User: A phenylalanine on a strand stands out in this site on a Bacillales enzyme of the catechol 2,3-dioxygenase-like lactoylglutathione lyase family. How does my 63-residue minibinder meet it?

Target: MSHSLFNGIHYIRIPVVNLSESVSWYSECLQFTLKFNRGDLAVLSLEEGPLFVLVEADENSRGHFFKNGEPEFSVGLTTSNINRLYNYLVDQDVKVEPIQEDEGHQFFHFYDPNGNKLQVHN

Starting binder: SLPGLQTPQGAMFYILRVLKKYDAEEAIPIFKEAFKEASPEVKKLIQQVIDFHEAEVAEERAQ

The predicted pose of the binder on its target:
Amino acid sequence: MSHSLFNGIHYIRIPVVNLSESVSWYSECLQFTLKFNRGDLAVLSLEEGPLFVLVEADENSRGHFFKNGEPEFSVGLTTSNINRLYNYLVDQDVKVEPIQEDEGHQFFHFYDPNGNKLQVHN
Amino acid sequence: SLPGLQTPQGAMFYILRVLKKYDAEEAIPIFKEAFKEASPEVKKLIQQVIDFHEAEVAEERAQ
Repeated sequence: MSHSLFNGIHYIRIPVVNLSESVSWYSECLQFTLKFNRGDLAVLSLEEGPLFVLVEADENSRGHFFKNGEPEFSVGLTTSNINRLYNYLVDQDVKVEPIQEDEGHQFFHFYDPNGNKLQVHN
Repeated sequence: SLPGLQTPQGAMFYILRVLKKYDAEEAIPIFKEAFKEASPEVKKLIQQVIDFHEAEVAEERAQ
């Protein structure tokens, strides 16, 4: 009970092509907290969840997987106001997909500058 | 000696644990203690994170 095999998810790693540009985008556009930048990786965080580590990697690297030939997000985020976030991301020229609804919850997918697919829901 | 302060990989595990748990002001003294125990190679990395956090704190206090 007091000792499961694992204690938690410490960090996730997301590949990026240009670290400085991606750090600026995540920290300034998405307002993630930048905790440390080593030059070849950067450690970011939100209020909750694992550390969000950006790692400079080869161009064809992805922070998502494929299912039946289509990209599938690996990282899901939450927001308090999904319509406000959607409109904000559109205004920032972020690539977004339309808001969808499932059982009273709303969600949408969006892409970072590296083409990594992410999901957000309320 | 503190485990994980002799190699860069071990030091990154240690740094990530501190960054997950503490904000910049709290982390600075923790990293300064770790610096004393670190190998020469790791000292460079720990100094990078100290410098980053001290700059952040200085910028906040100048507000």

Advisor: That is target F36, surrounded by L45, Q48, V49 and F52 from binder helix 4. From helix 2, L16, L19 and K20 cover a patch including target H10, Y11, V43 and L51. All structures and binding changes here are computed predictions, not laboratory measurements.

Each step is compared with the reference, the best design so far. Residues are the binder's unless marked as the target's.

User: How does R17L/Q48M compare with the reference in affinity?

Advisor: It is predicted to fall far short. R17 lay against target H10 and Q48 against target F36, and with both made nonpolar, the binder cannot be placed reliably. Either edit could be responsible.

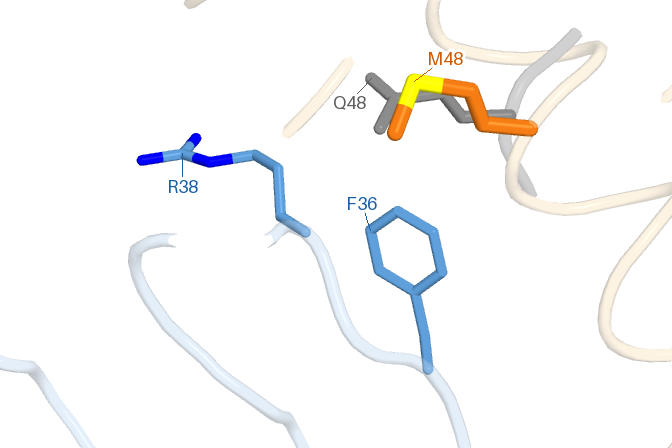
Q48M beside target F36 and R38, with the old side chain gray, the new one orange and target residues blue. Only one of the repeated predictions is pictured each time, with dashes for its possible hydrogen bonds; the text goes by what most predictions agree on, which may be fewer bonds.

User: Is R17S/L19W bad news for binding?

Advisor: Yes, predicted binding suffers. L19 fitted against target K35 and V43, where tryptophan may be too bulky, while serine offers target H10 less surface than arginine. The new contacts are too uncertain to confirm either idea.

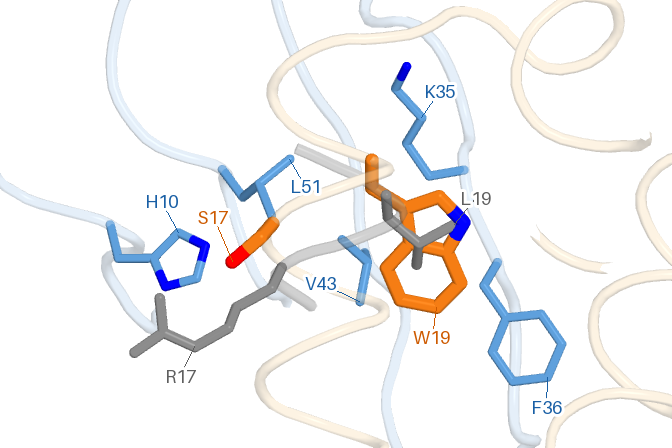
R17S/L19W with target H10, K35, F36 and V43.

User: True or false: L16I/L19Y and the reference bind about equally.

Advisor: False; the variant is predicted to bind far worse, with no dependable placement. L16 nestled among target Y11, V43 and L51. Isoleucine branches nearer the backbone and tyrosine adds a large ring, so either might spoil the fit the leucines had.

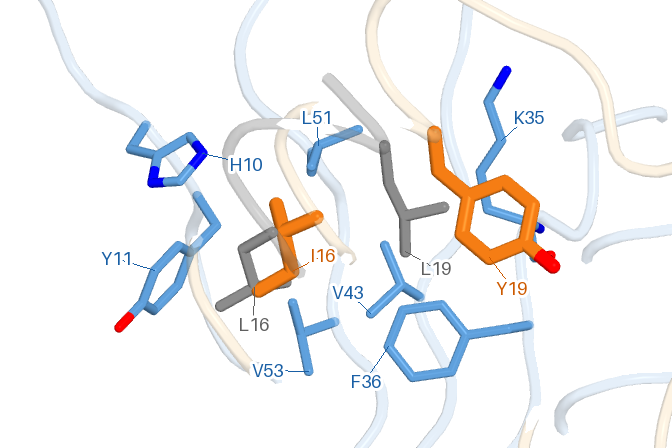
L16I/L19Y with target Y11, K35, V43 and L51.

User: Is binding diminished by Y22H/F52W?

Advisor: Yes, greatly, in the prediction. Loop residue Y22 made a backbone hydrogen bond to target K35, and F52 lay across target L34, K35 and F36. Both replacements are aromatic, yet no clear binding mode emerges, suggesting that ring size or polarity matters.

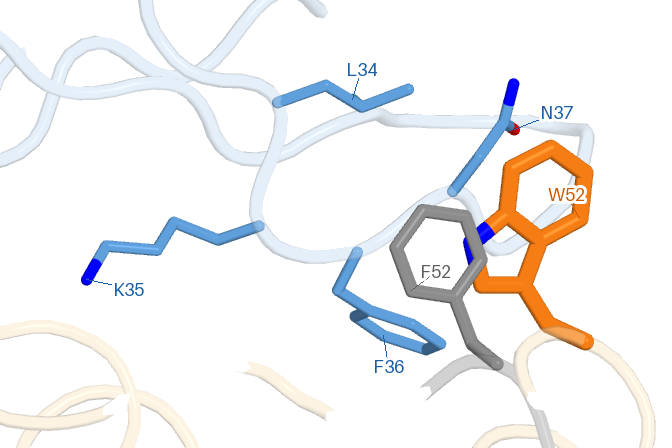
F52W with target L34, K35, F36 and N37.

User: Tighter or looser after R17D/K20L?

Advisor: Much looser, as modelled, and the binder's position becomes uncertain. R17 and K20 both leaned on target H10, with K20 also touching target L51 and hydrogen bonding to the backbone of target G49. Leucine's side chain cannot make that bond, which may contribute.

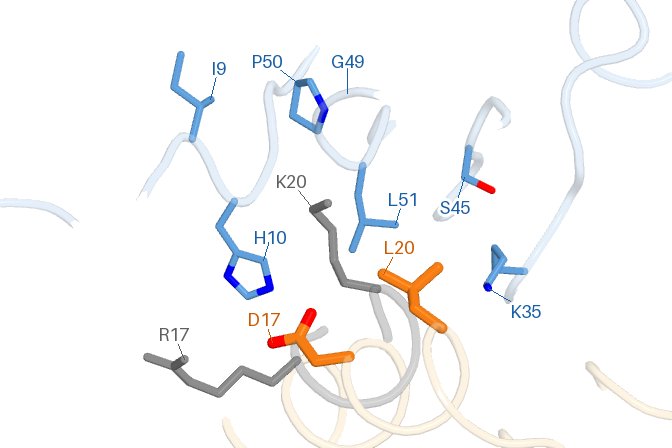
R17D/K20L laid onto the earlier design's pose, with target H10, G49 and L51.

User: Before I order R17E/H53N, does it hurt binding?

Advisor: No, it is predicted to help, and it becomes the reference. E17 keeps the backbone hydrogen bond to target H10 but loses the packing. N53 only grazes target K35, whose backbone H53 bonded to. These thinner contacts do not explain the gain.

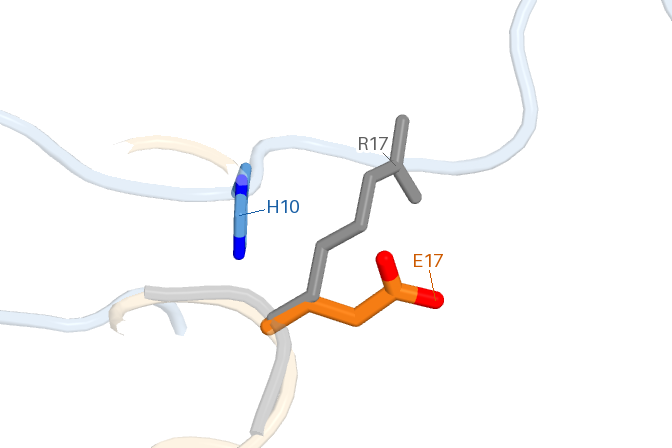
R17E beside target H10.

User: Where does G10A/A24P stand against the reference in affinity?

Advisor: It is predicted to fall short. Neither position, in helices 2 and 3 respectively, holds a lasting target contact before or after. Both edits restrict the backbone, so the cost may lie in the binder's own fold.

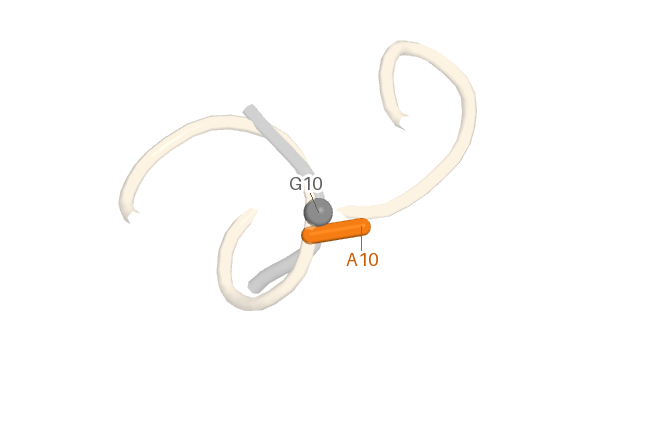
G10A, with no target residue close enough to draw.

User: Does Q48I/F52W spell trouble for binding?

Advisor: Yes, predicted binding suffers badly. Q48 and F52 both rested on target F36, and the variant finds no convincing fit. Tryptophan at 52 has now appeared in two large losses, which suggests crowding, though each involved another edit.

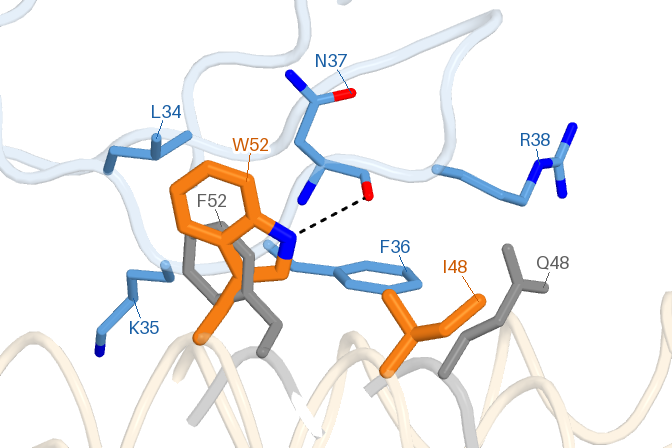
Q48I/F52W with target L34, F36 and R38.

User: L19K/F52H binds about as well as the reference. True or false?

Advisor: False; its computed binding is far worse, and its contacts are unresolved. In the reference, L19 and F52 both press on target K35 and F36. Lysine would bring like charge near target K35, and histidine offers a smaller, more polar ring.

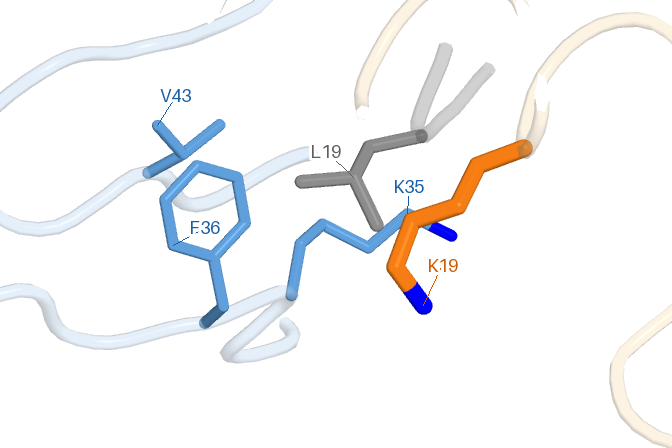
L19K with target K35, F36 and V43.

User: Does L19V/K20I diminish binding?

Advisor: Yes, a steep drop is predicted, with no trustworthy arrangement. Valine may be too short to span target K35, F36 and V43 as leucine did, and isoleucine lacks lysine's amine for bonding to target G49. Hydrophobicity alone seems insufficient.

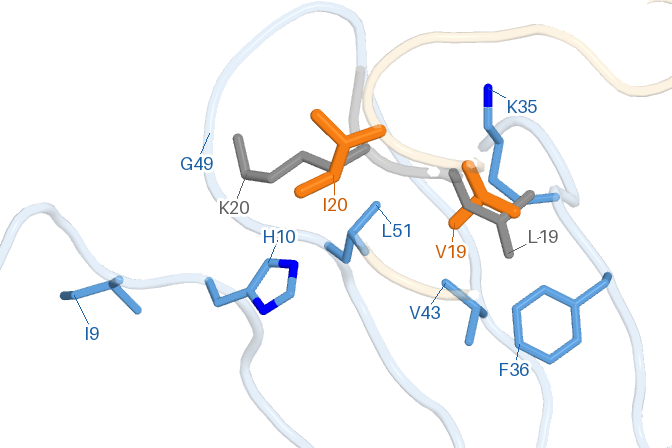
L19V/K20I with target H10, F36, V43 and G49.

User: Does L45V/Q48H tighten or loosen binding?

Advisor: It loosens predicted binding. H48 keeps the contact with target F36, adds target R38 and hydrogen bonds to the backbone of target N37. But V45 loses leucine's hold on target F36 and R38, which plausibly outweighs those additions.

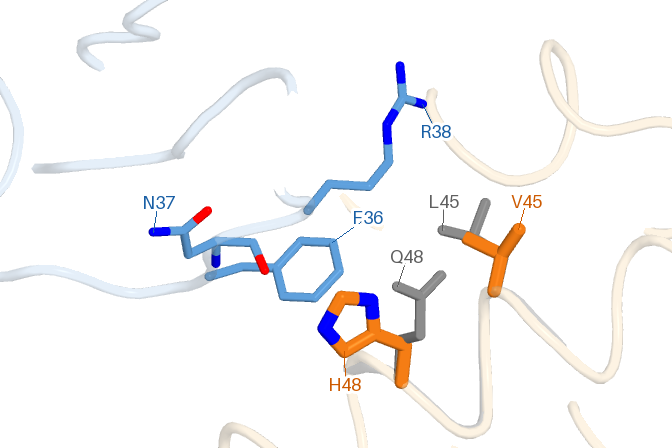
L45V/Q48H with target F36, N37 and R38.

User: Before K44P/E56V goes on my order sheet, does it harm binding?

Advisor: No, it is expected to help, and both edits carry forward. Neither helix 4 position steadily touches the target before or after, but Q48 now meets target R38 and hydrogen bonds to its backbone. The helix may sit differently, through either edit.

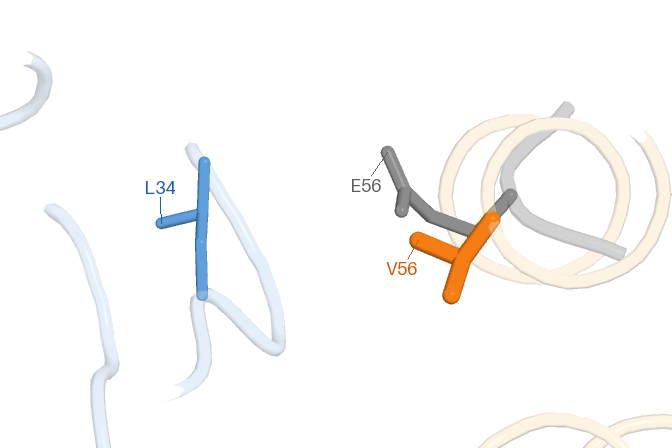
E56V near target L34.

User: How does the affinity of G4Q/I28V compare?

Advisor: It is predicted to outperform the reference, and replaces it. These positions, in helices 1 and 3, stay off the interface. Elsewhere, N53 gains a hydrogen bond to the backbone of target K35, perhaps through a shift in the binder's internal packing.

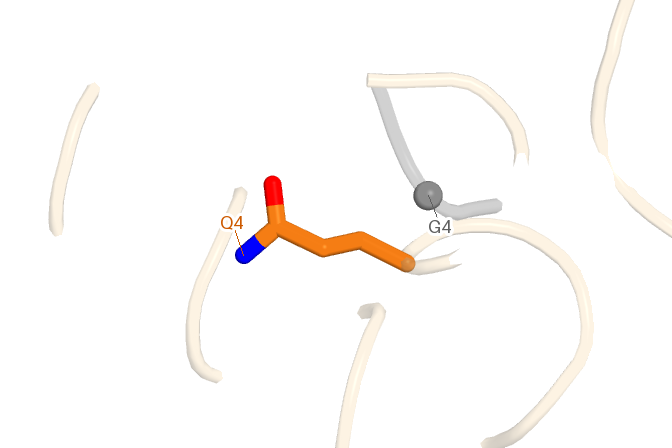
G4Q, with no target residue within drawing range.

User: Is I15L/E17R bad news?

Advisor: Yes, modelled binding declines. L15 settles against target F36, which I15 only brushed, while R17 trades the backbone hydrogen bond to target H10 for packing. M12 moves from target F36 to target L41, and L19 stops packing against target K35. The local gain may come at the neighbours' expense.

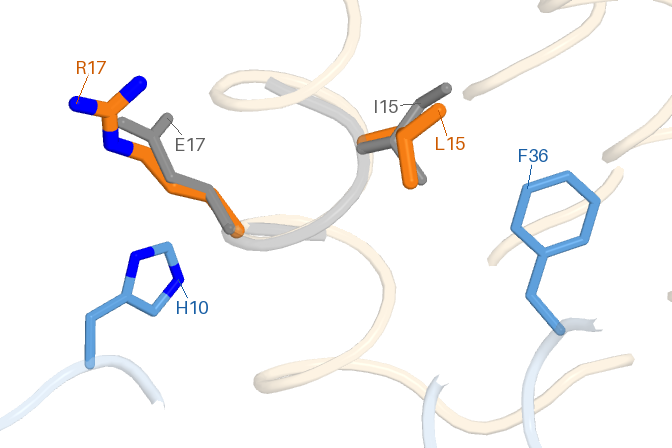
I15L/E17R with target H10 and F36.

User: Claim: L19K/N53H leaves binding about equal. True or false?

Advisor: False; it is predicted to bind far worse, with no reliable placement. N53 bonded to the backbone of target K35, but so did histidine in the starting design. Suspicion therefore falls on lysine, which would put charge where L19 met target F36 and V43.

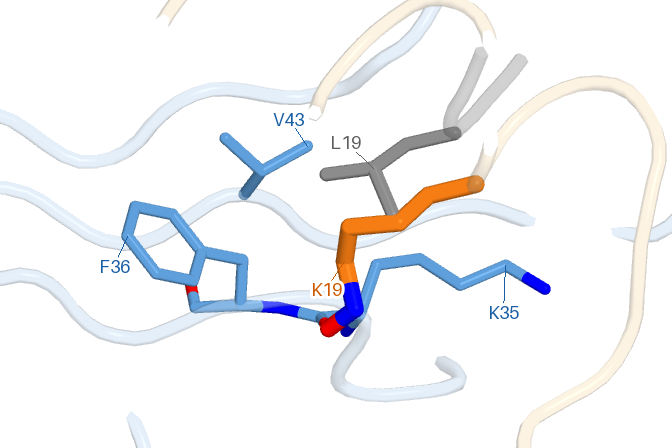
L19K beside target K35, F36 and V43.

User: Is binding diminished with Q9E/F13D?

Advisor: No, predicted binding is enhanced, making this the reference. In helix 2, position 9 still has no steady contact, and D13 skims target H10 and Y11 as F13 did. Added negative charge might help, but the contacts leave the reason open.

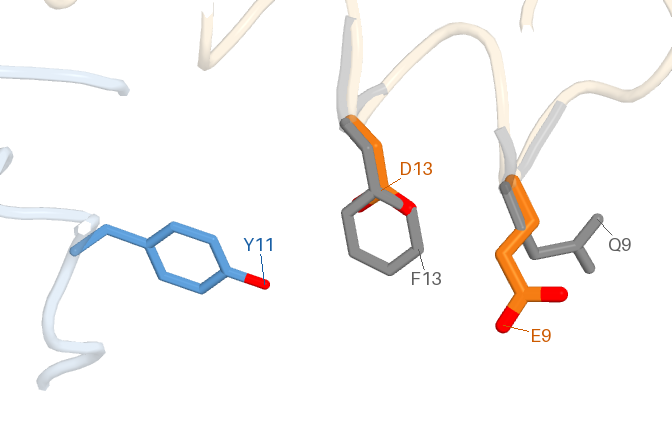
Q9E/F13D near target Y11.

User: Tighter or looser with E17D/F52V?

Advisor: Far looser, by prediction. E17 both touched and hydrogen bonded to target H10, which the shorter D17 hardly reaches. V52 keeps target L34 and K35 but loses target F36 and N37. L19 also loses target F36, and both L19 and Y22 lose their backbone bonds to target K35. New packing by M12, I15 and L19 apparently cannot compensate.

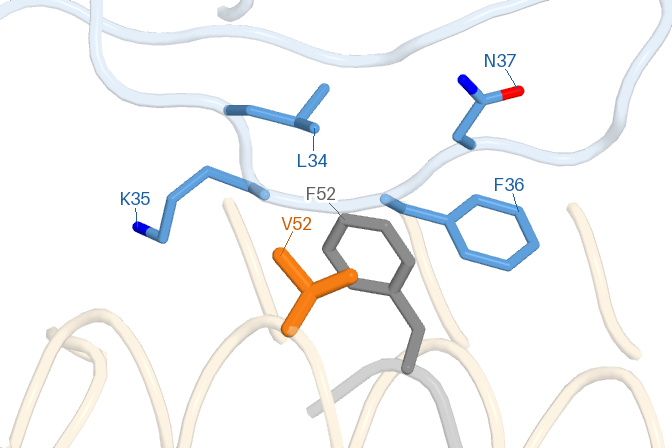
F52V with target L34, K35, F36 and N37.

User: Before I order I15M/L16D, would it hurt binding?

Advisor: Yes, predicted binding suffers severely, and no clear complex emerges. I15 scarcely met target F36, whereas L16 sat against target Y11, V43 and L51. A carboxylate in that hydrophobic patch is the likelier cause, though it is not isolated.

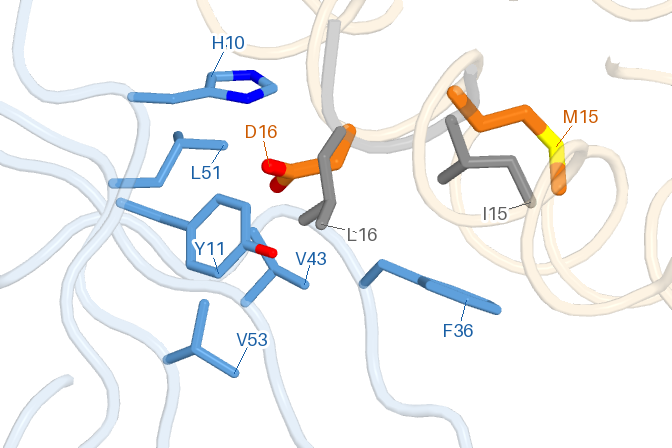
I15M/L16D laid onto the earlier design's pose, with target Y11, F36, V43 and L51.

User: Which design comes out best overall?

Advisor: The one carrying G4Q/Q9E/F13D/R17E/I28V/K44P/H53N/E56V. It is predicted to bind far better than the start, with a confidently modelled interface.

Final binder: SLPQLQTPEGAMDYILEVLKKYDAEEAVPIFKEAFKEASPEVKPLIQQVIDFNEAVVAEERAQ

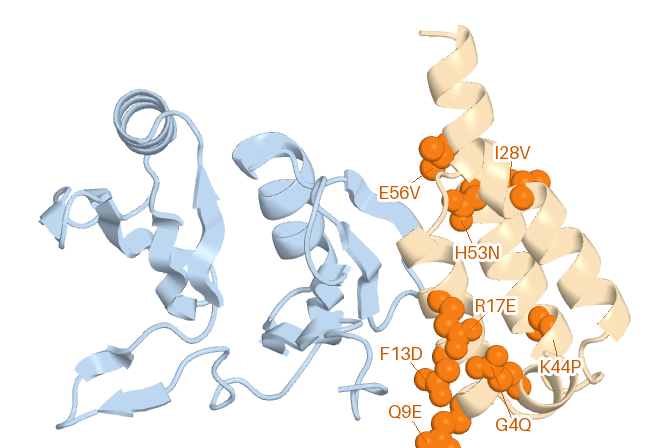
The final complex, with the target pale blue, the binder pale orange and side chains that differ from the start as orange spheres.

User: What does this target want from a binder?

Advisor: The predictions favor enclosing target F36 with nonpolar M12, L19, L45, V49 and F52, alongside Q48, which also bonds to the backbone of target R38. They favor leucine at 16 against target Y11, V43 and L51, glutamate at 17 beside target H10, and lysine at 20 reaching the backbone of target G49. L19, Y22 and N53 hold target K35 through hydrogen bonds.

Because the edits come in pairs, individual preferences remain inferences. The predicted gains come mostly from edits at or beyond the rim of the interface, with its hydrophobic centre preserved. The predictions argue against charge at 16 or 19, shortening L45, making K20 hydrophobic, and resizing L19 or F52.